The target is ketosteroid isomerase: MIQMHQDLLAKAYAAFNTRNIDAALAVMHPDIEWANLMQGGHVHGHEAVRDYWTHQWSIINPHVEPKKFQLDETGQIAVDVHLVVRDLDGNVMEDRMVQHIYIIKDDLIQRMDIKES

The starting binder is a nanobody, numbered sequentially along its chain: EVQLVESGGGLVQPGGSLRLSCAASGFSIGVFDVIGWVRRAPGKGEELVAYIRPIIGTTDYADSVKGRFTISADISKNTAYLQMNSLRVEDTAVYYCAKLGRVNPDEVDHWGQGTLVTVSS

Modelled complex:
């Protein structure tokens, strides 16, 4: 149901925003494919996600706030996200809305893609 | 309105150099934005030549241009550049600046108008 998946995704966003990698990975499928905004394409698997986020957080300070969840016709979940990116000194570099698209498998996040809306 | 305006194309002999510029307007280059160059030659279709994430600093190049072309950006001028050295006849094409997909740089979000590069003796 969409509500159960909303709770799952909300946990992932909260974990990201608090830099709690272990909590985020706990809601991800072992075959996770996560959009790679640093190099393009996707990172694959838990260790790749950990490495990707650890590197990203060493150079920028992003915050992602989910605003709206919608189940689409294909069974994917679209999330409207308020993205604020700060540099490591706290200055805002980017402040925009984006859309995250999720595939859930076995009650775990299996794929995340990003669309500009 | 997002706009990308290319300049610097022209006629050059094999072995020569050109520097292309791409001035962006209607947006400021964002943290994850990808700016690149796509070329179209008669009978060859589209080739993604190079791209840069200007703020992050990552770049990539087509195998056909590695070691000869260098992409760069000046964020303060909202501009990307393509330095083309050791030009060959097969580099002849219309070169388009493009704002590319953040996750998939093979997708073009916005095209420039194109600038012709002709390499001929």
């Amino acid at each position: 149901m969409i509500q159960m998946h909303q709770d799952l995704l909300a946990k992932a966003y909260a974990a990201f925003n608090t830099r709690n990698i272990d909590a985020a990975l706990a809601v991800m499928h072992p075959d996770i494919e996560w959009a790679n905004l640093m190099q393009g394409g996707h990172v694959h698997g838990h260790e790749a996600v950990r490495d990707y986020w650890t590197h990203q957080w060493s150079i920028i300070n992003p915050h992602v706030e989910p605003k709206k969840f919608q189940l689409d016709e294909t069974g994917q979940i679209a999330v409207d996200v308020h993205l604020v990116v700060r540099d490591l000194d706290g200055n805002v570099m980017e402040d925009r809305m984006v859309q995250h698209i999720y595939i859930i498998k076995d009650d775990l996040i299996q794929r995340m893609d990003i669309k500009e809306s | 309105e997002v706009q990308l305006v290319e300049s610097g194309g022209g006629l050059v002999q094999p072995g020569g150099s050109l520097r292309l510029s791409c001035a962006a307007s209607g947006f400021s280059i964002g943290v994850f934005d990808v700016i690149g160059w796509v070329r179209r030659a008669p009978g060859k279709g589209e080739e993604l030549v190079a791209y840069i994430r200007p703020i992050i600093g990552t770049t990539d190049y087509a195998d056909s241009v590695k070691g000869r072309f260098t992409i760069s950006a000046d964020i303060s001028k909202n501009t990307a550049y393509l330095q083309m050295n050791s030009l060959r006849v097969e580099d002849t094409a219309v070169y388009y600046c493009a704002k590319l997909g953040r996750v998939n740089p093979d997708e073009v979000d916005h095209w420039g108008q194109g600038t012709l590069v002709t390499v001929s003796s």

All structures and binding effects described here are computed predictions, not experimental measurements.

Q: What happens when the binder takes V31->A in CDR1, with R53->F and I55->E in CDR2?

A: Predicted affinity decreases sharply. In the starting design, V31 rests against target I60, V85 and M93, R53 hydrogen-bonds to the backbone of target L37 and Q39, and I55 grazes target M93. The edited binder has no reliable pose. Lost hydrophobic contact and hydrogen bonding could both contribute, and the starting design remains the running best.

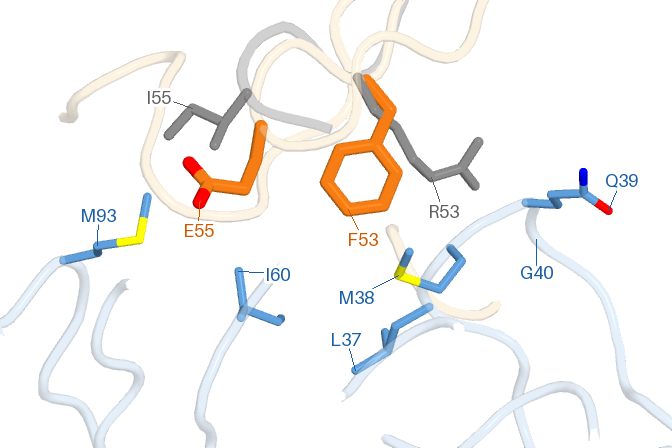
R53->F and I55->E are overlaid on the earlier pose near target L37, M38, Q39 and M93, with old side chains gray, new ones orange and target residues blue. These views use one predicted model apiece and draw its polar contacts as dashes; the text follows the consensus of the predictions, so the two can differ.

Q: How does D109->H in CDR3 fare?

A: The design is more likely to bind, by the model. Binder D109 sits near the similarly charged target E116, whereas histidine packs against it, probably relieving repulsion. Binder R102 and V103 also gain backbone hydrogen bonds to E116, although R102 loses its salt bridge to target E94. This becomes the running best.

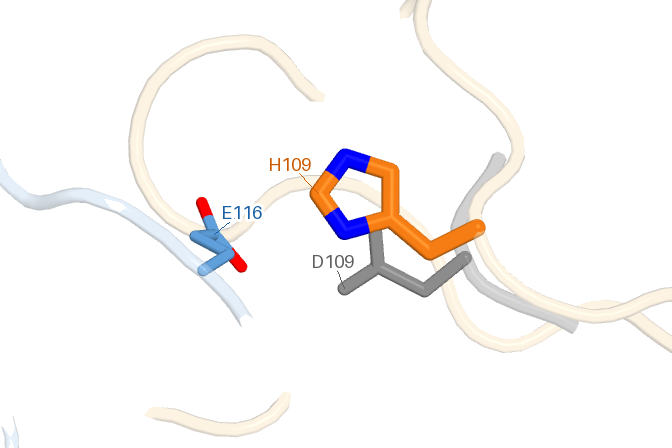
D109->H is shown beside target E116.

Q: What does R102->K, also in CDR3, do?

A: Predicted affinity increases. Like arginine, lysine packs against target E116, makes a backbone hydrogen bond to it and lies near the positive target R96. The salt bridge to E116 disappears, as does binder V103's hydrogen bond to it, so the contacts do not explain the gain. K102 is carried forward with H109.

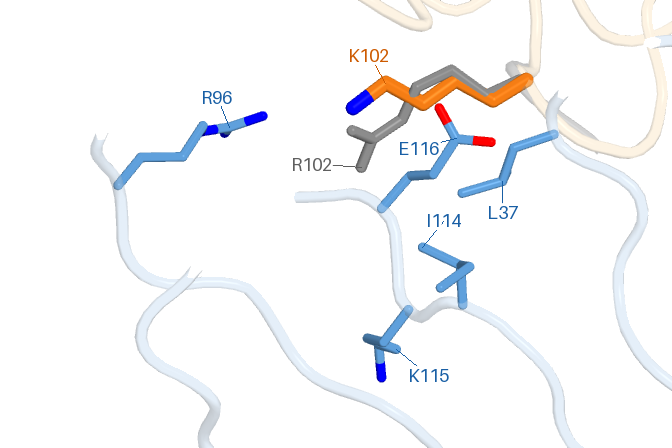
R102->K is shown with target R96, I114 and E116.

Q: How does the model respond to I56->L in CDR2?

A: Predicted affinity is essentially unchanged. Both side chains lie against target M38, which seems to accept either of these similarly sized hydrophobic groups. The running best keeps I56.

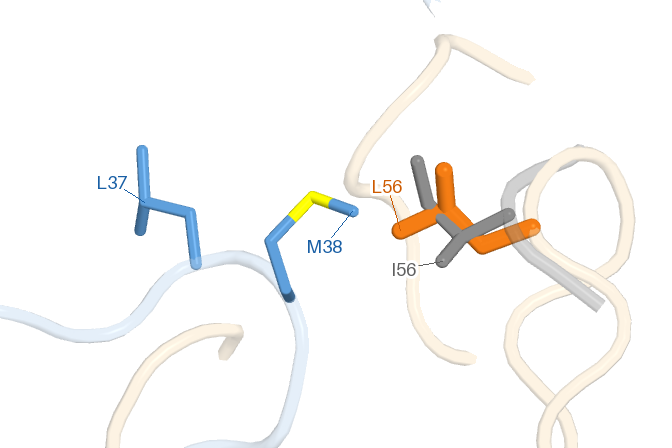
I56->L appears next to target L37 and M38.

Q: What about V31->I in CDR1, with Y51->F and I56->A in CDR2?

A: This is a much poorer predicted binder, and it is set aside. Binder I31 keeps its contact with target M93 and its backbone hydrogen bond to target E94, but leaves I60 and V85. Binder A56 only brushes target M38 and Q39, and R53 loses its hydrogen bond to Q39. Position 51 makes no lasting contact either way. Poorer fit at both patches may be responsible, but no edit is isolated.

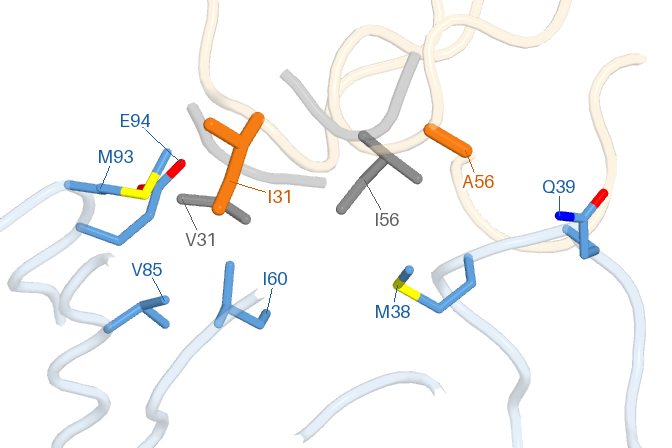
V31->I and I56->A are shown with target M38, Q39, I60, V85, M93 and E94.

Q: What if I56->L comes with the CDR3 edits E107->R and H109->E?

A: The combination is disfavored by the calculation and is not kept. Binder L56 still meets target M38, while R107 adds only glancing contact with target E116 and S117. Binder E109 replaces histidine's packing with a negative charge near E116. Renewed repulsion would fit the earlier result with D109, though R107 may also contribute.

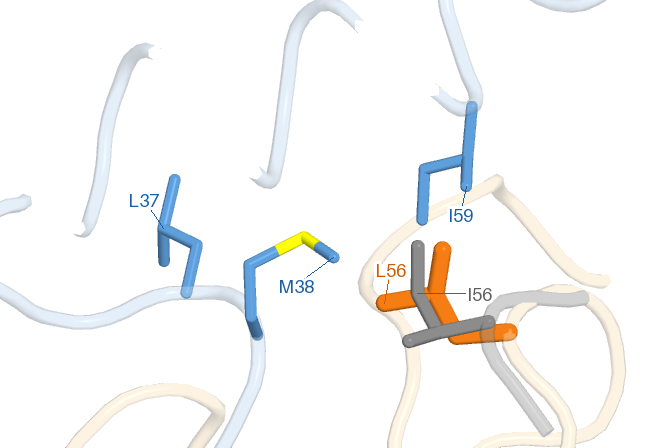
I56->L is drawn with target L37, M38 and I59.

Q: What follows from F32->M in CDR1?

A: By the model, the design is far less likely to bind. Binder F32 sits against target L37, Q56 and I60, and with methionine the binder cannot be placed with confidence. A flexible chain apparently cannot replace the broad, rigid ring, despite being hydrophobic too. F32 stays.

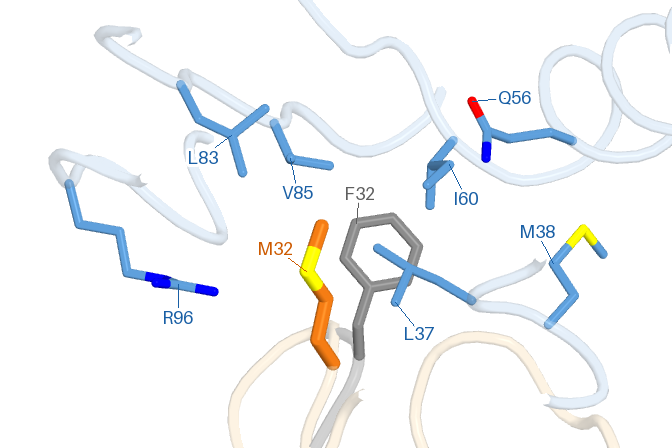
F32->M is shown among target L37, Q56, I60, L83 and V85.

Q: How do V31->E, I56->Y and K102->Y, one in each CDR, fare together?

A: The calculation strongly disfavors them and finds no dependable pose. The edits put a charge where binder V31 meets hydrophobic target I60, V85 and M93, add bulk beside target M38, and remove a positive charge near target E116. Any of these could matter, and none is kept.

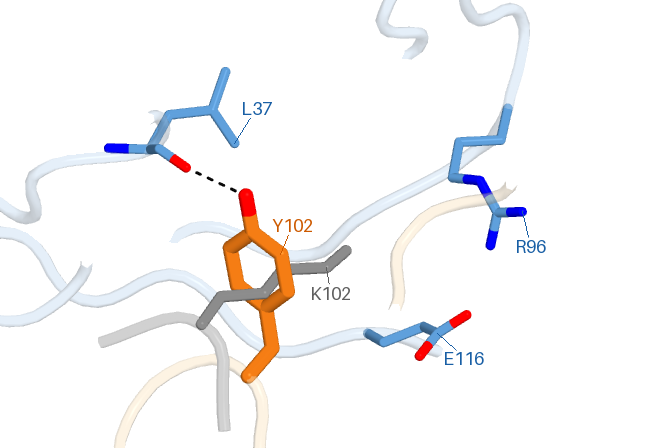
K102->Y is shown with target L37, R96 and E116.

Q: What is the effect of R53->H in CDR2?

A: There is a large decrease in predicted affinity. Binder R53 lies along target M38 and Q39 and hydrogen-bonds to the Q39 backbone, while the histidine design has no convincing placement. Histidine is shorter and mostly neutral, so it probably cannot reproduce that arrangement. R53 is retained.

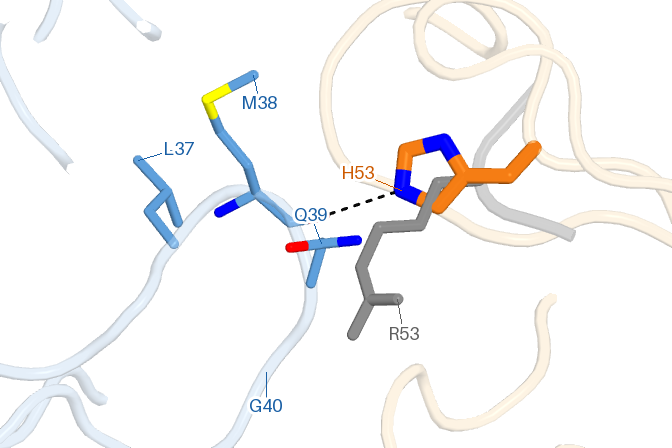
R53->H appears beside target L37, M38, Q39 and G40.

Q: What does V103->E in CDR3 change?

A: It makes a far poorer predicted binder. Binder V103 packs against target G41, and their backbones share a hydrogen bond. Glutamate keeps that bond, touches target A35, D113 and I114, and hydrogen-bonds to the I114 backbone. However, its charge lies close to the negative D113, a cost that may outweigh the added contacts. The running best keeps valine.

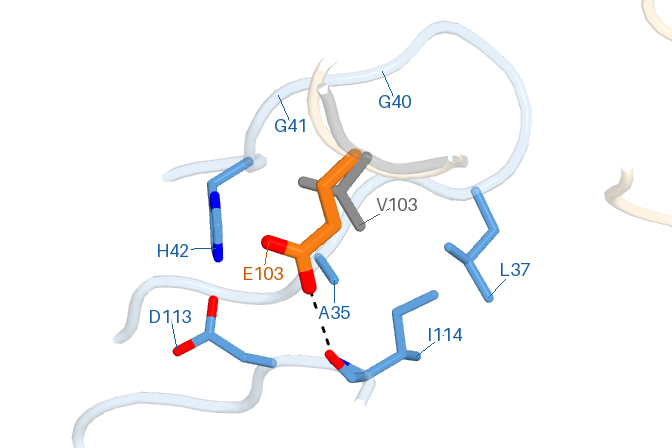
V103->E is drawn among target A35, G41, D113 and I114.

Q: What happens with G30->S and F32->Y in CDR1, plus R53->K in CDR2?

A: Predicted affinity decreases greatly, so the edits are dropped. Binder position 30 only skims target E94 either way. Binder Y32 still meets target L37 and I60 and now hydrogen-bonds to target Q56. Binder K53 still packs along target M38 and Q39, but bonds to the backbone of L37 instead of Q39. These modest shifts do not readily explain so large a loss.

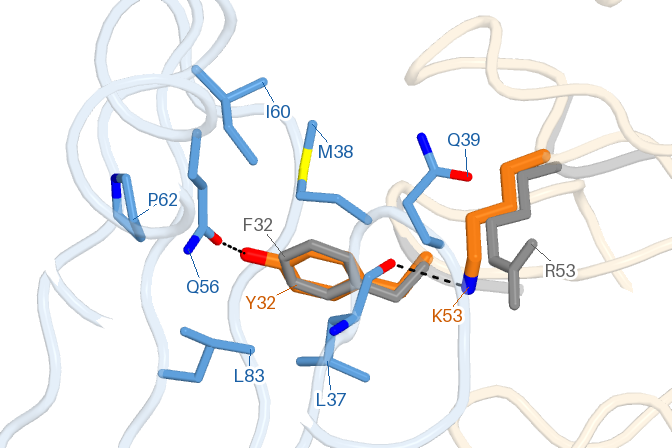
F32->Y and R53->K are shown with target L37, M38, Q39, Q56 and I60.

Q: How about Y51->D in CDR2, with L100->F and V103->W in CDR3?

A: This design is much less likely to bind, by the model. Binder position 51 remains without steady contact, and position 100 loses its faint touch on target E116. Binder W103 reaches target L37, V98, I114 and E116 but gives up the backbone bond to G41, while binder K102 and H109 lose their hold on E116. The bulky tryptophan may displace the loop, although the other edits cannot be excluded. The running best stands.

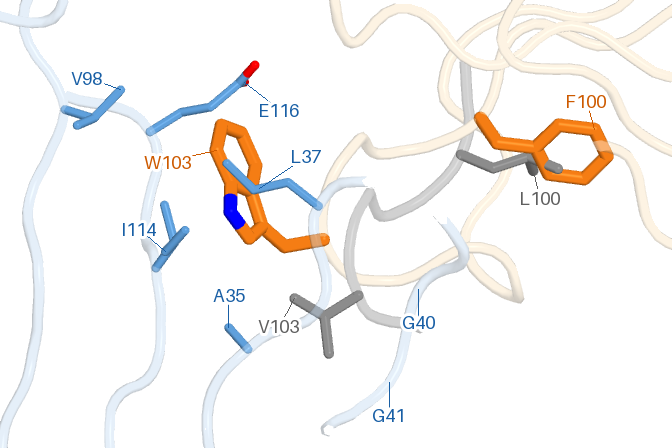
V103->W and L100->F appear with target L37, G41, V98, I114 and E116.

Q: What comes of S28->T, I56->L and H109->Y, spread across the three CDRs?

A: The result is a better predicted binder. Binder position 28 has no persistent contact before or after, and L56 preserves the packing against target M38. Binder Y109 covers target S117 as well as E116, and neighboring H110 gains a hydrogen bond to the S117 backbone. The larger ring is a plausible contributor, but it is not tested alone. All three edits enter the running best.

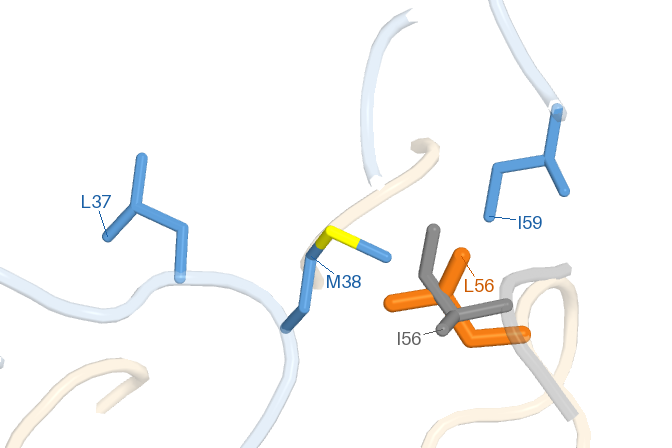
I56->L is shown near target L37, M38 and I59.

Q: How does R53->S in CDR2 compare?

A: It is heavily disfavored by the calculation, and no trustworthy pose emerges. Serine is probably too short to replace arginine's packing along target M38 and Q39 or its hydrogen bond to the Q39 backbone. Arginine stays.

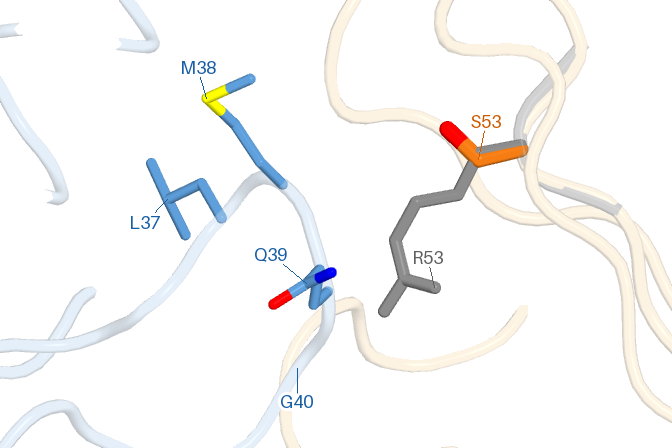
R53->S is overlaid on the earlier pose beside target L37, M38, Q39 and G40.

Q: What do F32->I, T58->F and V103->Y, one per CDR, do together?

A: The model makes binding far less likely. In the running best, F32 meets target L37 and I60, T58 grazes target M38, and V103 fits against target G41. The edited binder has no clear pose and is discarded. Losing the ring at 32 or crowding 103 would fit earlier results, but the effects cannot be separated.

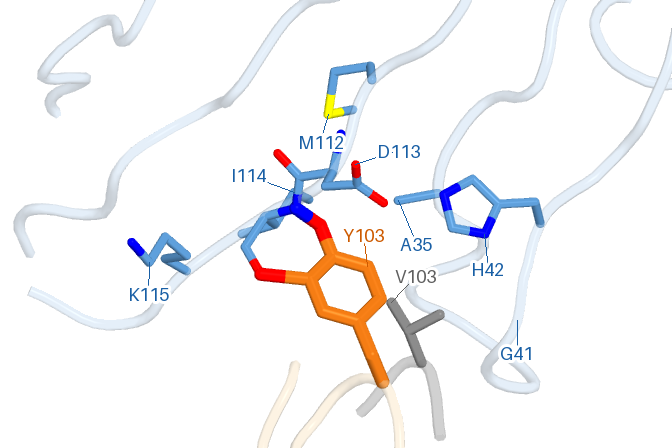
V103->Y is drawn with target A35, G41, H42, D113 and I114.

Q: What is the result of K102->I in CDR3?

A: Predicted affinity decreases steeply. Isoleucine keeps the packing and backbone hydrogen bond with target E116, trades target I114 for L37, and removes the like charge near target R96. Binder K99 gains a salt bridge to E116, but Y109 and H110 let go of target S117. A long, positive side chain seems to suit this site better than a branched hydrophobic one, and K102 remains.

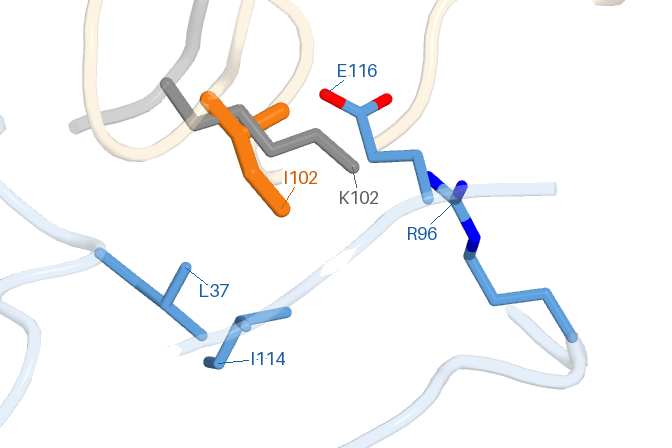
K102->I appears among target L37, R96, I114 and E116.

Q: What does the reversal K102->R do?

A: The design is about as likely to bind, by the model. Arginine remains near target R96, loses the packing against target I114 and E116, and adds a salt bridge to E116 and a hydrogen bond to the target K115 backbone. Binder K99 and V103 gain hydrogen bonds, while Y109 and H110 lose contact with target S117. These changes may cancel, suggesting that lysine's earlier advantage depends on the surrounding sequence. The running best keeps K102.

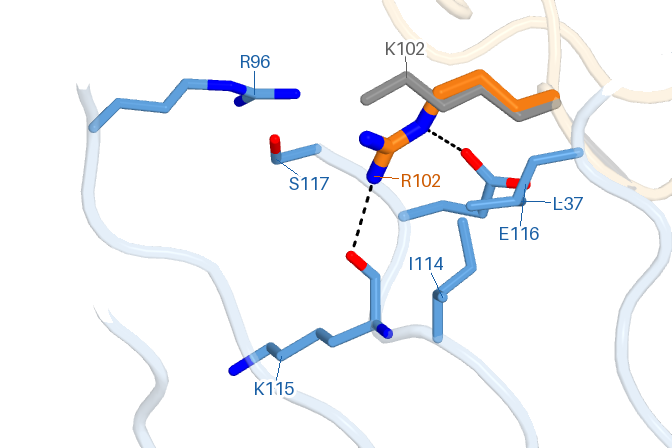
K102->R is shown with target R96, I114, K115, E116 and S117.

Q: Which design is best overall?

A: The one carrying S28->T, I56->L, R102->K and D109->Y is a far better predicted binder than the start, and its interface is modelled with confidence.

Its sequence is: EVQLVESGGGLVQPGGSLRLSCAASGFTIGVFDVIGWVRRAPGKGEELVAYIRPILGTTDYADSVKGRFTISADISKNTAYLQMNSLRVEDTAVYYCAKLGKVNPDEVYHWGQGTLVTVSS

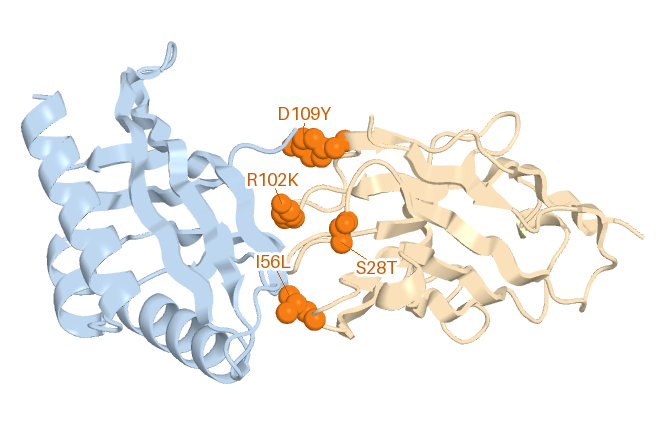
The whole final complex shows the target in pale blue and the binder in pale orange, with side chains that differ from the start as orange spheres.

Q: What does this target want from a binder?

A: In CDR1, the predictions favor a compact hydrophobic V31 against target I60, V85 and M93, and an aromatic F32 against target L37 and I60. In CDR2, they favor arginine at 53, long enough to lie along target M38 and Q39 and bond to the backbone, with leucine or isoleucine at 56 against M38.

In CDR3, they favor lysine or arginine at 102 near target E116, and a small, uncharged V103 whose backbone pairs with target G41. Position 109 does best with a ring beside E116, either histidine or, in the best design, a tyrosine that also reaches target S117.

The predictions argue against acidic residues at binder positions 103 and 109, shortening R53, removing the F32 ring and placing isoleucine at 102. Bulky rings at 103 also fare poorly, though they appear only alongside other edits. Extra contacts alone do not ensure higher predicted affinity, particularly when they bring like charges together.